Substitutions in an antibody Fv directed at a blue-light sensor

The binder, an antibody Fv, covers a helical face, an adjoining loop and part of a strand on its target, a Roseobacteraceae protein of the "sensors of blue light using FAD" family. All structures and binding effects described here are computed, and none has been measured.

Target: MLFQTMYISRSIHPQGHLSDLEIMEIATQTNQGIGITGVLLRDKQRFLQIVEGDKAQIETLLDKIQSDQRHYDVQVLFSRKLTQRNFEDWAMAYAEIEPGVFDQFTELKFSDQLVLEDGLSRIRQHLPATQ

Starting design: VH: QVQLVQSGAEVKKPGSSVKVSCKAFGGSFSRYVISWVRQAPGQGLEWMGRIFLRFGVANYAQKFQGRVTLIADKSTNTAYMELSSLRSEDTAVYYCAGFRIGPYGFSGGIWGQGTMVTVSS VL: DIQMTQSPSSLSASVGDRVTITCRASQGIEKDLAWYQQKPEKAPKSLIYAADILQSGVPSRFSGSGSGTDFTLTISSLQPEDFATYYCQQLYDSPWTFGGGTKVEIK

Here is the predicted structure of the unmutated complex.
């Protein structure tokens, strides 16, 4: 069963620190192996991550995320069933964004499906274009 | 093993733009962070910005925000730095330096040979 | 921004001397510090990364130490080819700032 989860957290390191690259390399390799797709957004202090995949795999991943020492104050904003992936082209996309833009995504009305899908579409627009 | 080769020297007029290339040879560039650094005559090293080549994500020093654009072209193993609205104070040697994740942090930087940009009327 | 205070700004020493150059960061940067050597009209050359790891091909007379805010580059026995300017750089937080440089003059 296809699931999608969004969480926010605070990094122990500044934006663009070596640990961000380590996270992205490991996540990309792991996610490809277990059929997870998603995006990691980063501002100066915070992570926002969206992951999509099999429910059991997402639940196992969330347990690891909760215990990862590279961030703290992990808050799951929503989890939902999906019929179609929003980020299927990426094992883990990465974008650095401004705090005001970060807050726009965390302040979405997640209970409204049209608002949520519009917000996810706007997140995709922050991802680097393929050349 | 990887070598960085930059484009040739340029002479520019105030108000114009310059685009400096940095091409990798002898290996893949895609997992590198490329830093751009300049050095005015007789001065120290000044960091301008960096780009994560794999993701195409750039970050800039505040001094250059709005005037500098860093670009990645994965298909040609080439990074570009474009600096607009040039002034005489932008006369400098511009370097690219590549850093990769190693077991003990960022690798020691691999430096391009430098590109002299002269801005004069 | 993290300021990197490098000292001294210049020094003169004889061949065979032990030379010590320091960098101080305005806040903790763990071990995310590099040292470079630059000769006139040449690109910088990496000497030390991660504060204390010697770059491949660099002579063993060069060493680095430190963590947090205080860092040191040491040349155990100065050679004539070590005439150059030395820079530290932090790679902890953007902007990845450099120290002001230390010019080492022989004799």
């Amino acid at each position: 069963m296809l699931f999608q989860t969004m969480y926010i957290s605070r990094s122990i390191h500044p934006q663009g620190h070596l640990s961000d690259l380590e996270i992205m390399e490991i996540a990309t390799q792991t996610n490809q192996g277990i059929g997870i797709t998603g995006v990691l957004l980063r501002d100066k202090q915070r992570f926002l991550q969206i992951v999509e995949g099999d429910k059991a795999q997402i639940e196992t991943l969330l347990d690891k995320i909760q215990s990862d020492q590279r961030h703290y104050d992990v808050q799951v904003l929503f989890s939902r069933k999906l019929t179609q992936r929003n980020f299927e082209d990426w094992a883990m996309a990465y974008a650095e964004i401004e705090p005001g833009v970060f807050d726009q995504f965390t302040e979405l009305k997640f209970s409204d499906q049209l608002v949520l899908e519009d917000g996810l579409s706007r997140i995709r627009q922050h991802l680097p274009a393929t050349q | 093993q990887v070598q960085l080769v930059q484009s040739g020297a340029e002479v520019k007029k105030p108000g114009s733009s310059v685009k400096v290339s940095c091409k990798a040879f002898g290996g893949s560039f895609s997992r590198y962070v490329i830093s751009w650094v300049r050095q005015a005559p007789g001065q120290g090293l000044e960091w301008m910005g960096r780009i994560f080549l794999r993701f195409g994500v750039a970050n800039y020093a505040q001094k250059f925000q709005g005037r500098v654009t860093l670009i990645a072209d994965k298909s040609t193993n080439t990074a570009y730095m474009e600096l607009s609205s040039l002034r005489s104070e932008d006369t400098a040697v511009y370097y690219c330096a590549g850093f990769r994740i190693g077991p003990y942090g960022f690798s020691g930087g691999i430096w391009g040979q430098g590109t002299m940009v002269t801005v004069s009327s | 921004d993290i300021q990197m205070t490098q000292s001294p700004s210049s020094l003169s020493a004889s061949v065979g001397d032990r030379v010590t150059i320091t960098c101080r960061a305005s806040q903790g940067i763990e071990k995310d510090l590099a040292w470079y050597q630059q000769k006139p009209e040449k690109a910088p050359k990496s000497l030390i990364y991660a504060a204390d790891i010697l770059q491949s091909g660099v002579p063993s007379r060069f060493s680095g130490s430190g963590s947090g805010t205080d860092f040191t580059l040491t040349i155990s026995s100065l050679q004539p080819e070590d005439f150059a300017t030395y820079y530290c750089q932090q790679l902890y937080d953007s902007p990845w700032t450099f120290g002001g440089g230390t010019k080492v003059e022989i004799k």

Numbering is sequential along each chain and follows no antibody scheme. Initially, the heavy chain covers target Leu18, Leu21, Met24 and Tyr94, while its Arg31 and Arg50 form salt bridges with target Glu25 and Glu96, respectively. The light chain meets the target loop at His13, Pro14 and His17. This design is the first lead.

Round 1. Heavy-chain Asn59 to Thr with light-chain Tyr92 to Phe leaves predicted stability about unchanged. Either residue at 59, in CDR-H2, only grazes target Glu96. In CDR-L3, Phe92 rests against target His13, Pro14 and His17 as tyrosine does, suggesting that the hydroxyl is dispensable. The starting design remains the current lead.

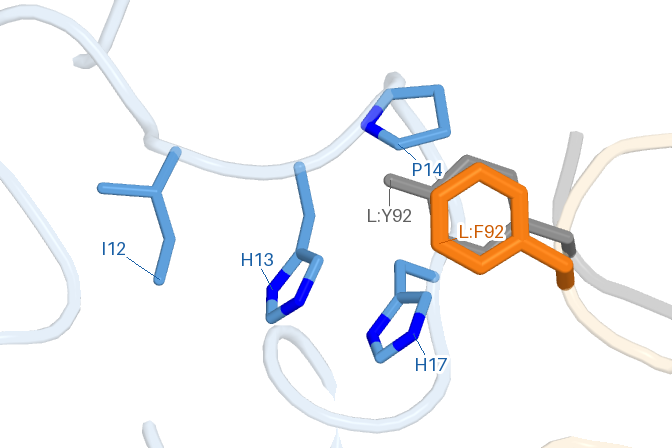
Light-chain Tyr92 to Phe beside target His13, Pro14 and His17, with the old side chain gray, the new one orange and target residues blue. In every panel, a dashed line is a polar contact in that particular model; some don't hold up in repeat predictions, and the text doesn't count them.

Round 2. Light-chain Tyr92 to Ser with light-chain Ser94 to Tyr is strongly disfavored by the calculation. No reliable binding arrangement emerges. Removing the ring from the target loop may be responsible, as may adding bulk at 94, which has no persistent target contact in the current lead.

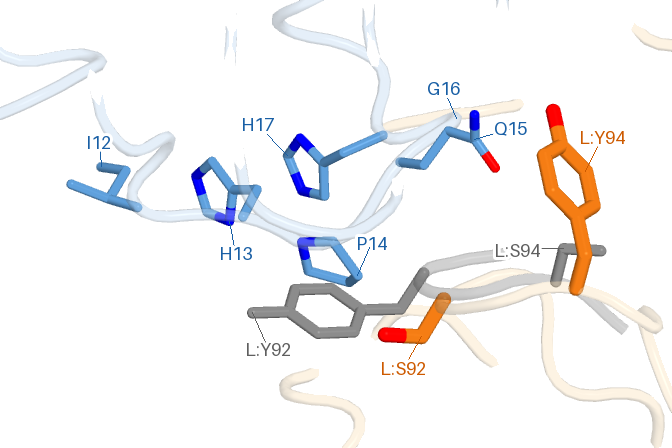
Light-chain Tyr92 to Ser and Ser94 to Tyr beside target Ile12 through His17.

Round 3. Heavy-chain Phe52 to Ile is about neutral by the score. In CDR-H2, phenylalanine contacts target Gly16 and Leu21, whereas isoleucine keeps only Leu21. An aliphatic side chain apparently suffices against this leucine, but the substitution is not retained.

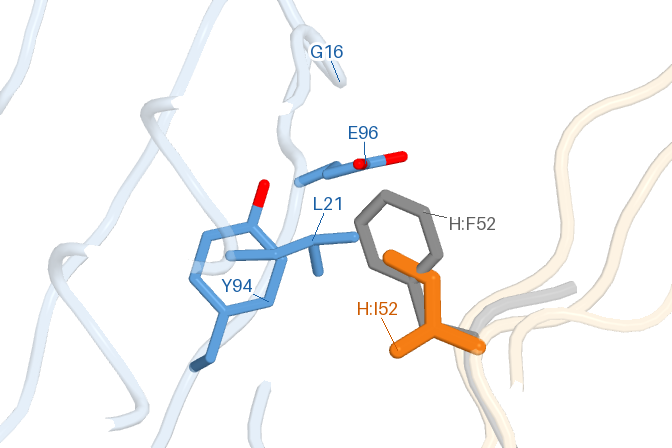
Heavy-chain Phe52 to Ile near target Gly16, Leu21, Tyr94 and Glu96.

Round 4. Heavy-chain Gly105 to His and light-chain Glu30 to Thr together give a large predicted loss. In the current lead, Gly105 of CDR-H3 brushes target Leu18, and Glu30 of CDR-L1 hydrogen-bonds to target His13. The variant cannot be placed confidently, so crowding at 105 and loss of that bond remain conjectures.

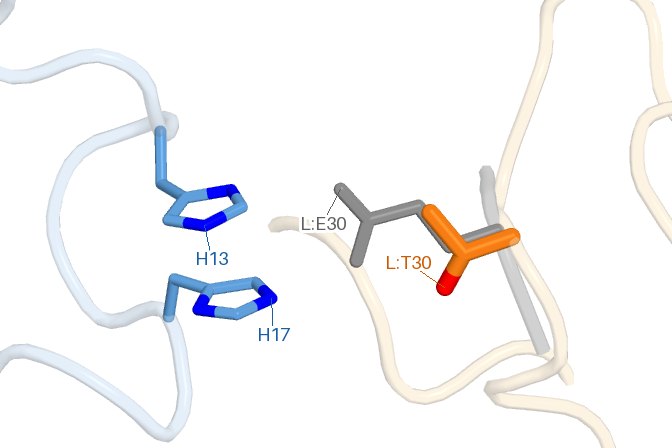
Light-chain Glu30 to Thr near target His13 and His17.

Round 5. Heavy-chain Gly109 to Pro is predicted to stabilize the complex. Neither residue at this CDR-H3 position holds a contact with the target, although heavy-chain Phe55 gains packing against target Leu21. Proline restricts the backbone and may therefore help indirectly, by setting the shape of the loop. The variant becomes the current lead.

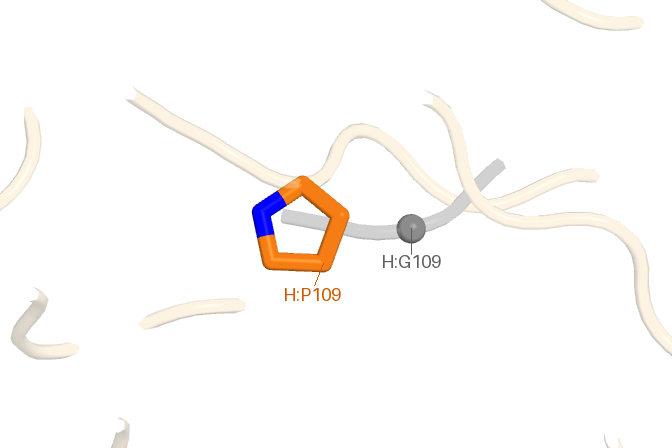
Heavy-chain Gly109 to Pro, with no target residue close enough to be drawn.

Round 6. Heavy-chain Ile101 to Val makes little predicted difference and is not adopted. Isoleucine in CDR-H3 lies against target Leu21 and Glu25, while valine, one carbon smaller, keeps only Leu21. The nonpolar contact with leucine seems to be the more useful one.

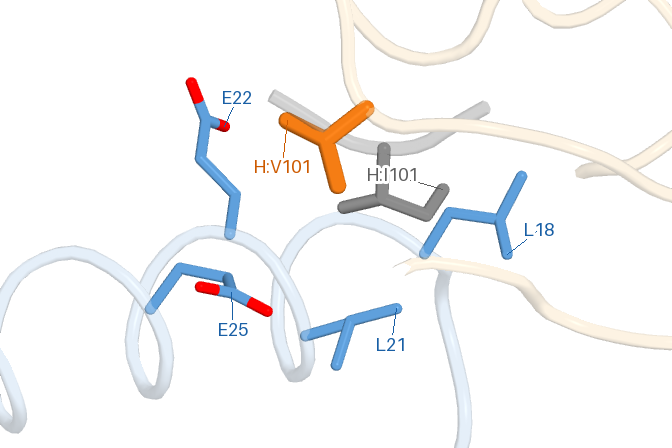
Heavy-chain Ile101 to Val near target Leu21, Glu22 and Glu25.

Round 7. Combining heavy-chain Phe52 to Ile and Ile101 to Val yields no clear predicted gain or loss. Both positions still touch target Leu21. Ile52 gives up target Gly16, Val101 exchanges target Glu25 for Glu22, and heavy-chain Phe55 loses its Leu21 contact. The patch appears to tolerate smaller hydrophobic residues, and the current lead stands.

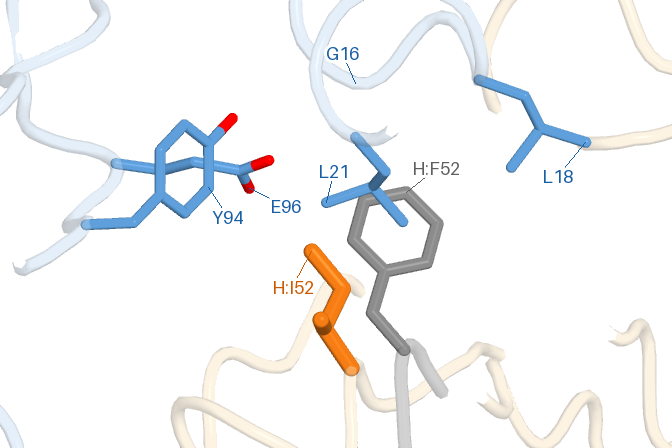
Heavy-chain Phe52 to Ile near target Gly16, Leu18 and Leu21.

Round 8. Heavy-chain Pro103 to Glu with light-chain Tyr92 to His is inferior by the score. Position 103, in CDR-H3, has no lasting target contact in either form. His92 keeps target Pro14 and His17 but loses His13. Elsewhere, light-chain Asp32 and Leu91 gain packing with target His17 and Leu18, while heavy-chain Phe52 and Phe55 lose target Gly16 and Leu21, respectively. The smaller, more polar ring may cover the loop less well, though removing proline could also contribute.

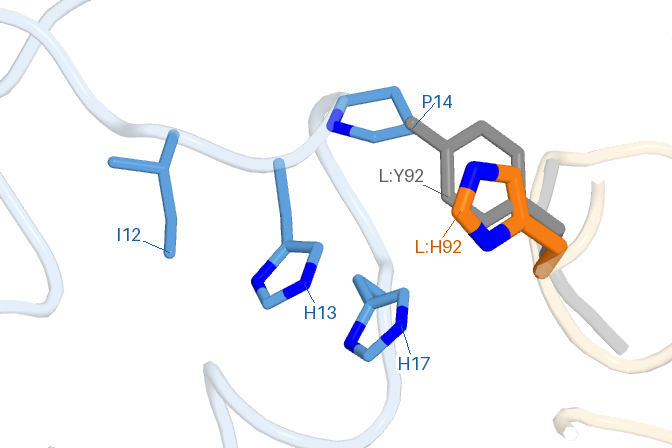
Light-chain Tyr92 to His beside target His13, Pro14 and His17.

Round 9. Heavy-chain Phe52 to Asp with heavy-chain Arg54 to Asn is predicted to destabilize the complex severely. In the current lead, Phe52 contacts target Gly16 and Leu21, and Arg54 forms a salt bridge with target Glu25. The variant has no dependable modelled position. A carboxylate facing leucine and a lost positive charge beside glutamate are both plausible penalties.

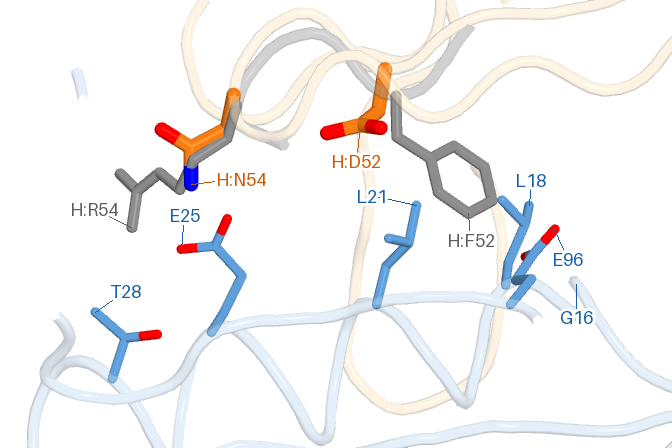
Heavy-chain Phe52 to Asp and Arg54 to Asn, overlaid on the earlier design's pose, near target Gly16, Leu21 and Glu25.

Round 10. Heavy-chain Phe52 to Ile, now alone on the Pro109 background, is roughly level with the current lead by the score. Ile52 again keeps target Leu21 without Gly16. Also lost are the heavy-chain Arg54 bridge to target Glu25 and the packing of heavy-chain Phe55 and light-chain Trp96 against target Leu21 and Leu18, respectively. The contacts do not explain why this costs so little. Phe52 stays.

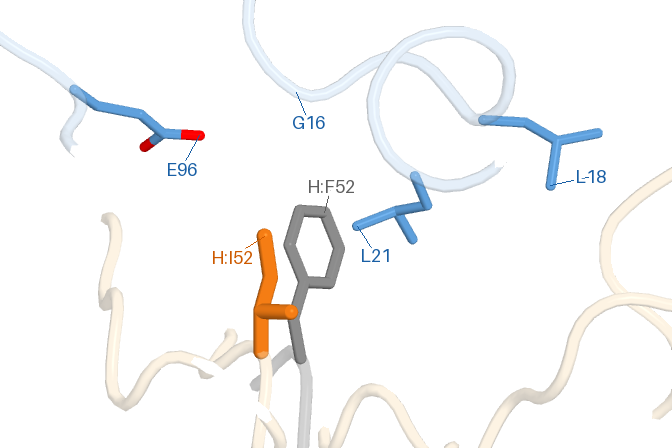
Heavy-chain Phe52 to Ile near target Gly16, Leu18, Leu21 and Glu96.

Round 11. Heavy-chain Phe55 to Tyr and Ile101 to Val together bring a predicted gain. Tyr55 in CDR-H2 preserves contact with target Leu21, Met24 and Tyr94, while Val101 keeps target Leu21 and trades Glu25 for Glu22. Because valine alone is neutral in round 6, tyrosine is the likelier source, although no new hydrogen bond to the target accounts for it. Both substitutions enter the current lead.

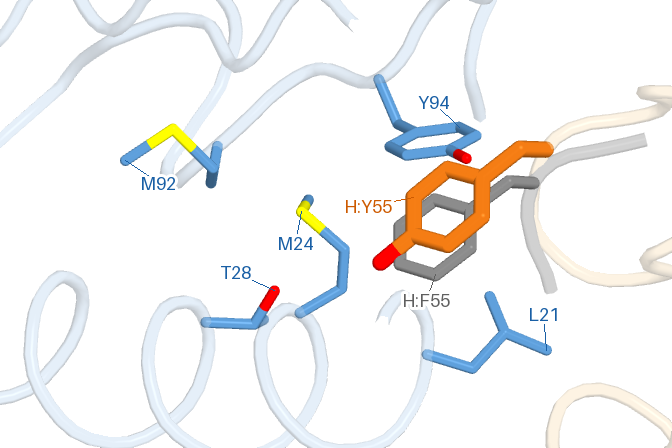
Heavy-chain Phe55 to Tyr near target Leu21, Met24 and Tyr94.

Round 12. Heavy-chain Phe106 to Gln with light-chain Asp32 to Asn is far inferior by the score. Gln106 in CDR-H3 still meets target Leu18, and Asn32 in CDR-L1 keeps the hydrogen bond and packing with target His17. Light-chain Asp93 and Trp96 gain hydrogen bonds to the backbone of target Gly16, which heavy-chain Phe52 releases. These contacts explain the result poorly. A polar amide against leucine, or removal of the charge beside histidine, may be the cause.

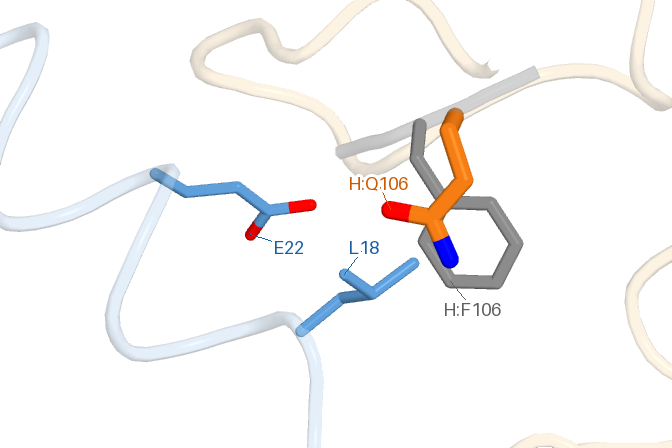
Heavy-chain Phe106 to Gln near target Leu18 and Glu22.

Round 13. Light-chain Tyr92 to Asn is predicted to destabilize the complex. Where tyrosine covers target His13, Pro14 and His17, asparagine only skims the last two. This single substitution supports the inference that the loop needs a broad aromatic face, consistent with the phenylalanine, serine and histidine variants.

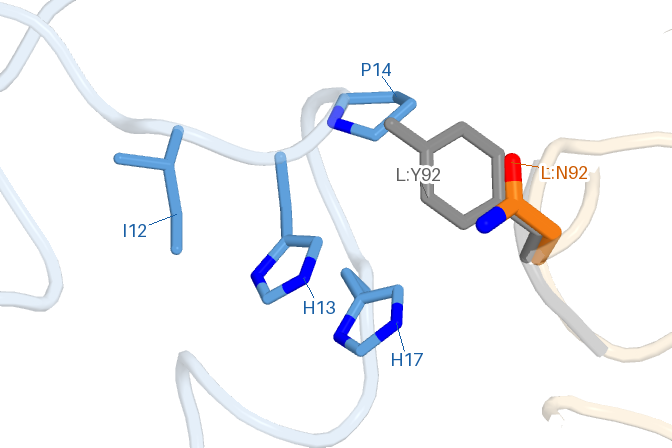
Light-chain Tyr92 to Asn beside target His13, Pro14 and His17.

Round 14. With heavy-chain Tyr55 to Ile and light-chain Asp93 to Met, the predicted loss is large. In the current lead, Tyr55 spans target Leu21, Met24 and Tyr94, and Asp93 of CDR-L3 adjoins target Pro14. Isoleucine may be too short to replace the ring, but the variant's placement is uncertain and the two effects cannot be separated.

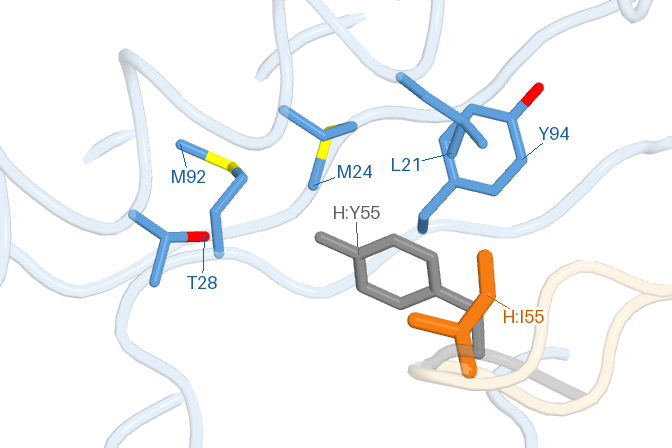
Heavy-chain Tyr55 to Ile, overlaid on the earlier design's pose, near target Leu21, Met24 and Tyr94.

Round 15. Heavy-chain Val57 to Ile with light-chain Asp93 to Asn is disfavored by the calculation. Ile57 in CDR-H2 keeps target Tyr94 but loses Glu96, and heavy-chain Phe52 parts from that same tyrosine. Asn93 retains target Pro14. Extra bulk may disturb packing over the strand, or the charge at 93, also removed in round 14, may matter.

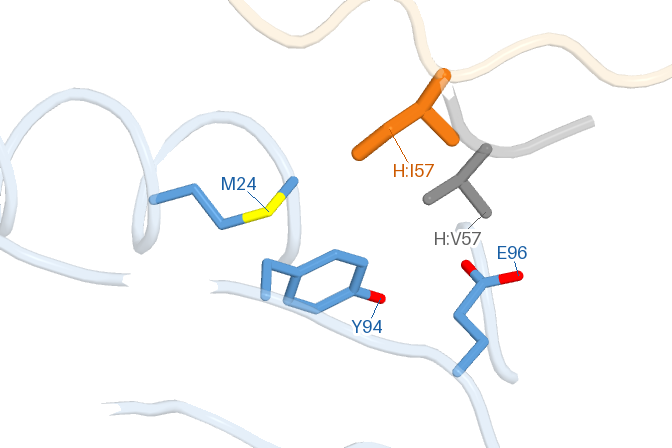
Heavy-chain Val57 to Ile near target Met24, Tyr94 and Glu96.

Round 16. Heavy-chain Phe99 to Ile with heavy-chain Phe106 to Tyr is favored by the calculation. In CDR-H3, position 99 goes from no sustained contact to a glancing one with target Leu18. Tyr106 keeps a ring against that leucine, while heavy-chain Val33 loses contact with it. Repacking around the leucine may explain the gain, but neither substitution is isolated. Both are carried forward.

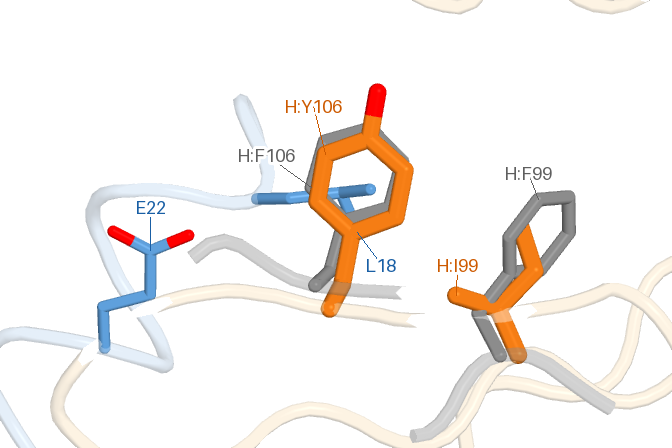
Heavy-chain Phe106 to Tyr and Phe99 to Ile near target Leu18 and Glu22.

The best design overall is that of round 16, which is far superior to the start by the score and has a confidently predicted interface. It carries heavy-chain Phe55 to Tyr, Phe99 to Ile, Ile101 to Val, Phe106 to Tyr and Gly109 to Pro, with the light chain unchanged.

Final design: VH: QVQLVQSGAEVKKPGSSVKVSCKAFGGSFSRYVISWVRQAPGQGLEWMGRIFLRYGVANYAQKFQGRVTLIADKSTNTAYMELSSLRSEDTAVYYCAGIRVGPYGYSGPIWGQGTMVTVSS VL: DIQMTQSPSSLSASVGDRVTITCRASQGIEKDLAWYQQKPEKAPKSLIYAADILQSGVPSRFSGSGSGTDFTLTISSLQPEDFATYYCQQLYDSPWTFGGGTKVEIK

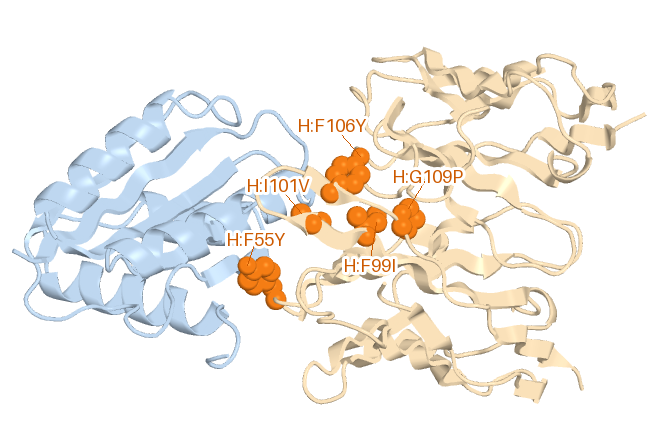
The final complex, with the target pale blue, the binder pale orange and side chains that differ from the start as orange spheres.

The predictions favor a hydrophobic center over target Leu18, Leu21, Met24 and Tyr94. It takes aromatic rings at heavy-chain 55 and 106, both tyrosine in the best design, and nonpolar residues at heavy-chain 52 (Phe or Ile), 101 (Ile or Val) and 57 (Val). Proline is favored at heavy-chain 109 despite making no steady contact. Against the target loop, light-chain 92 is best kept as Tyr or Phe.

Around this center, the favored design pairs heavy-chain Arg31 and Arg54 with target Glu25, heavy-chain Arg50 with target Glu96, and light-chain Glu30 and Asp32 with target His13 and His17. The predictions argue most directly against a small polar residue at light-chain 92. On the weaker evidence of paired substitutions, they also discourage placing charged or amide side chains against the target leucines, removing the ring at heavy-chain 55, and neutralizing heavy-chain Arg54 or light-chain Glu30, Asp32 or Asp93.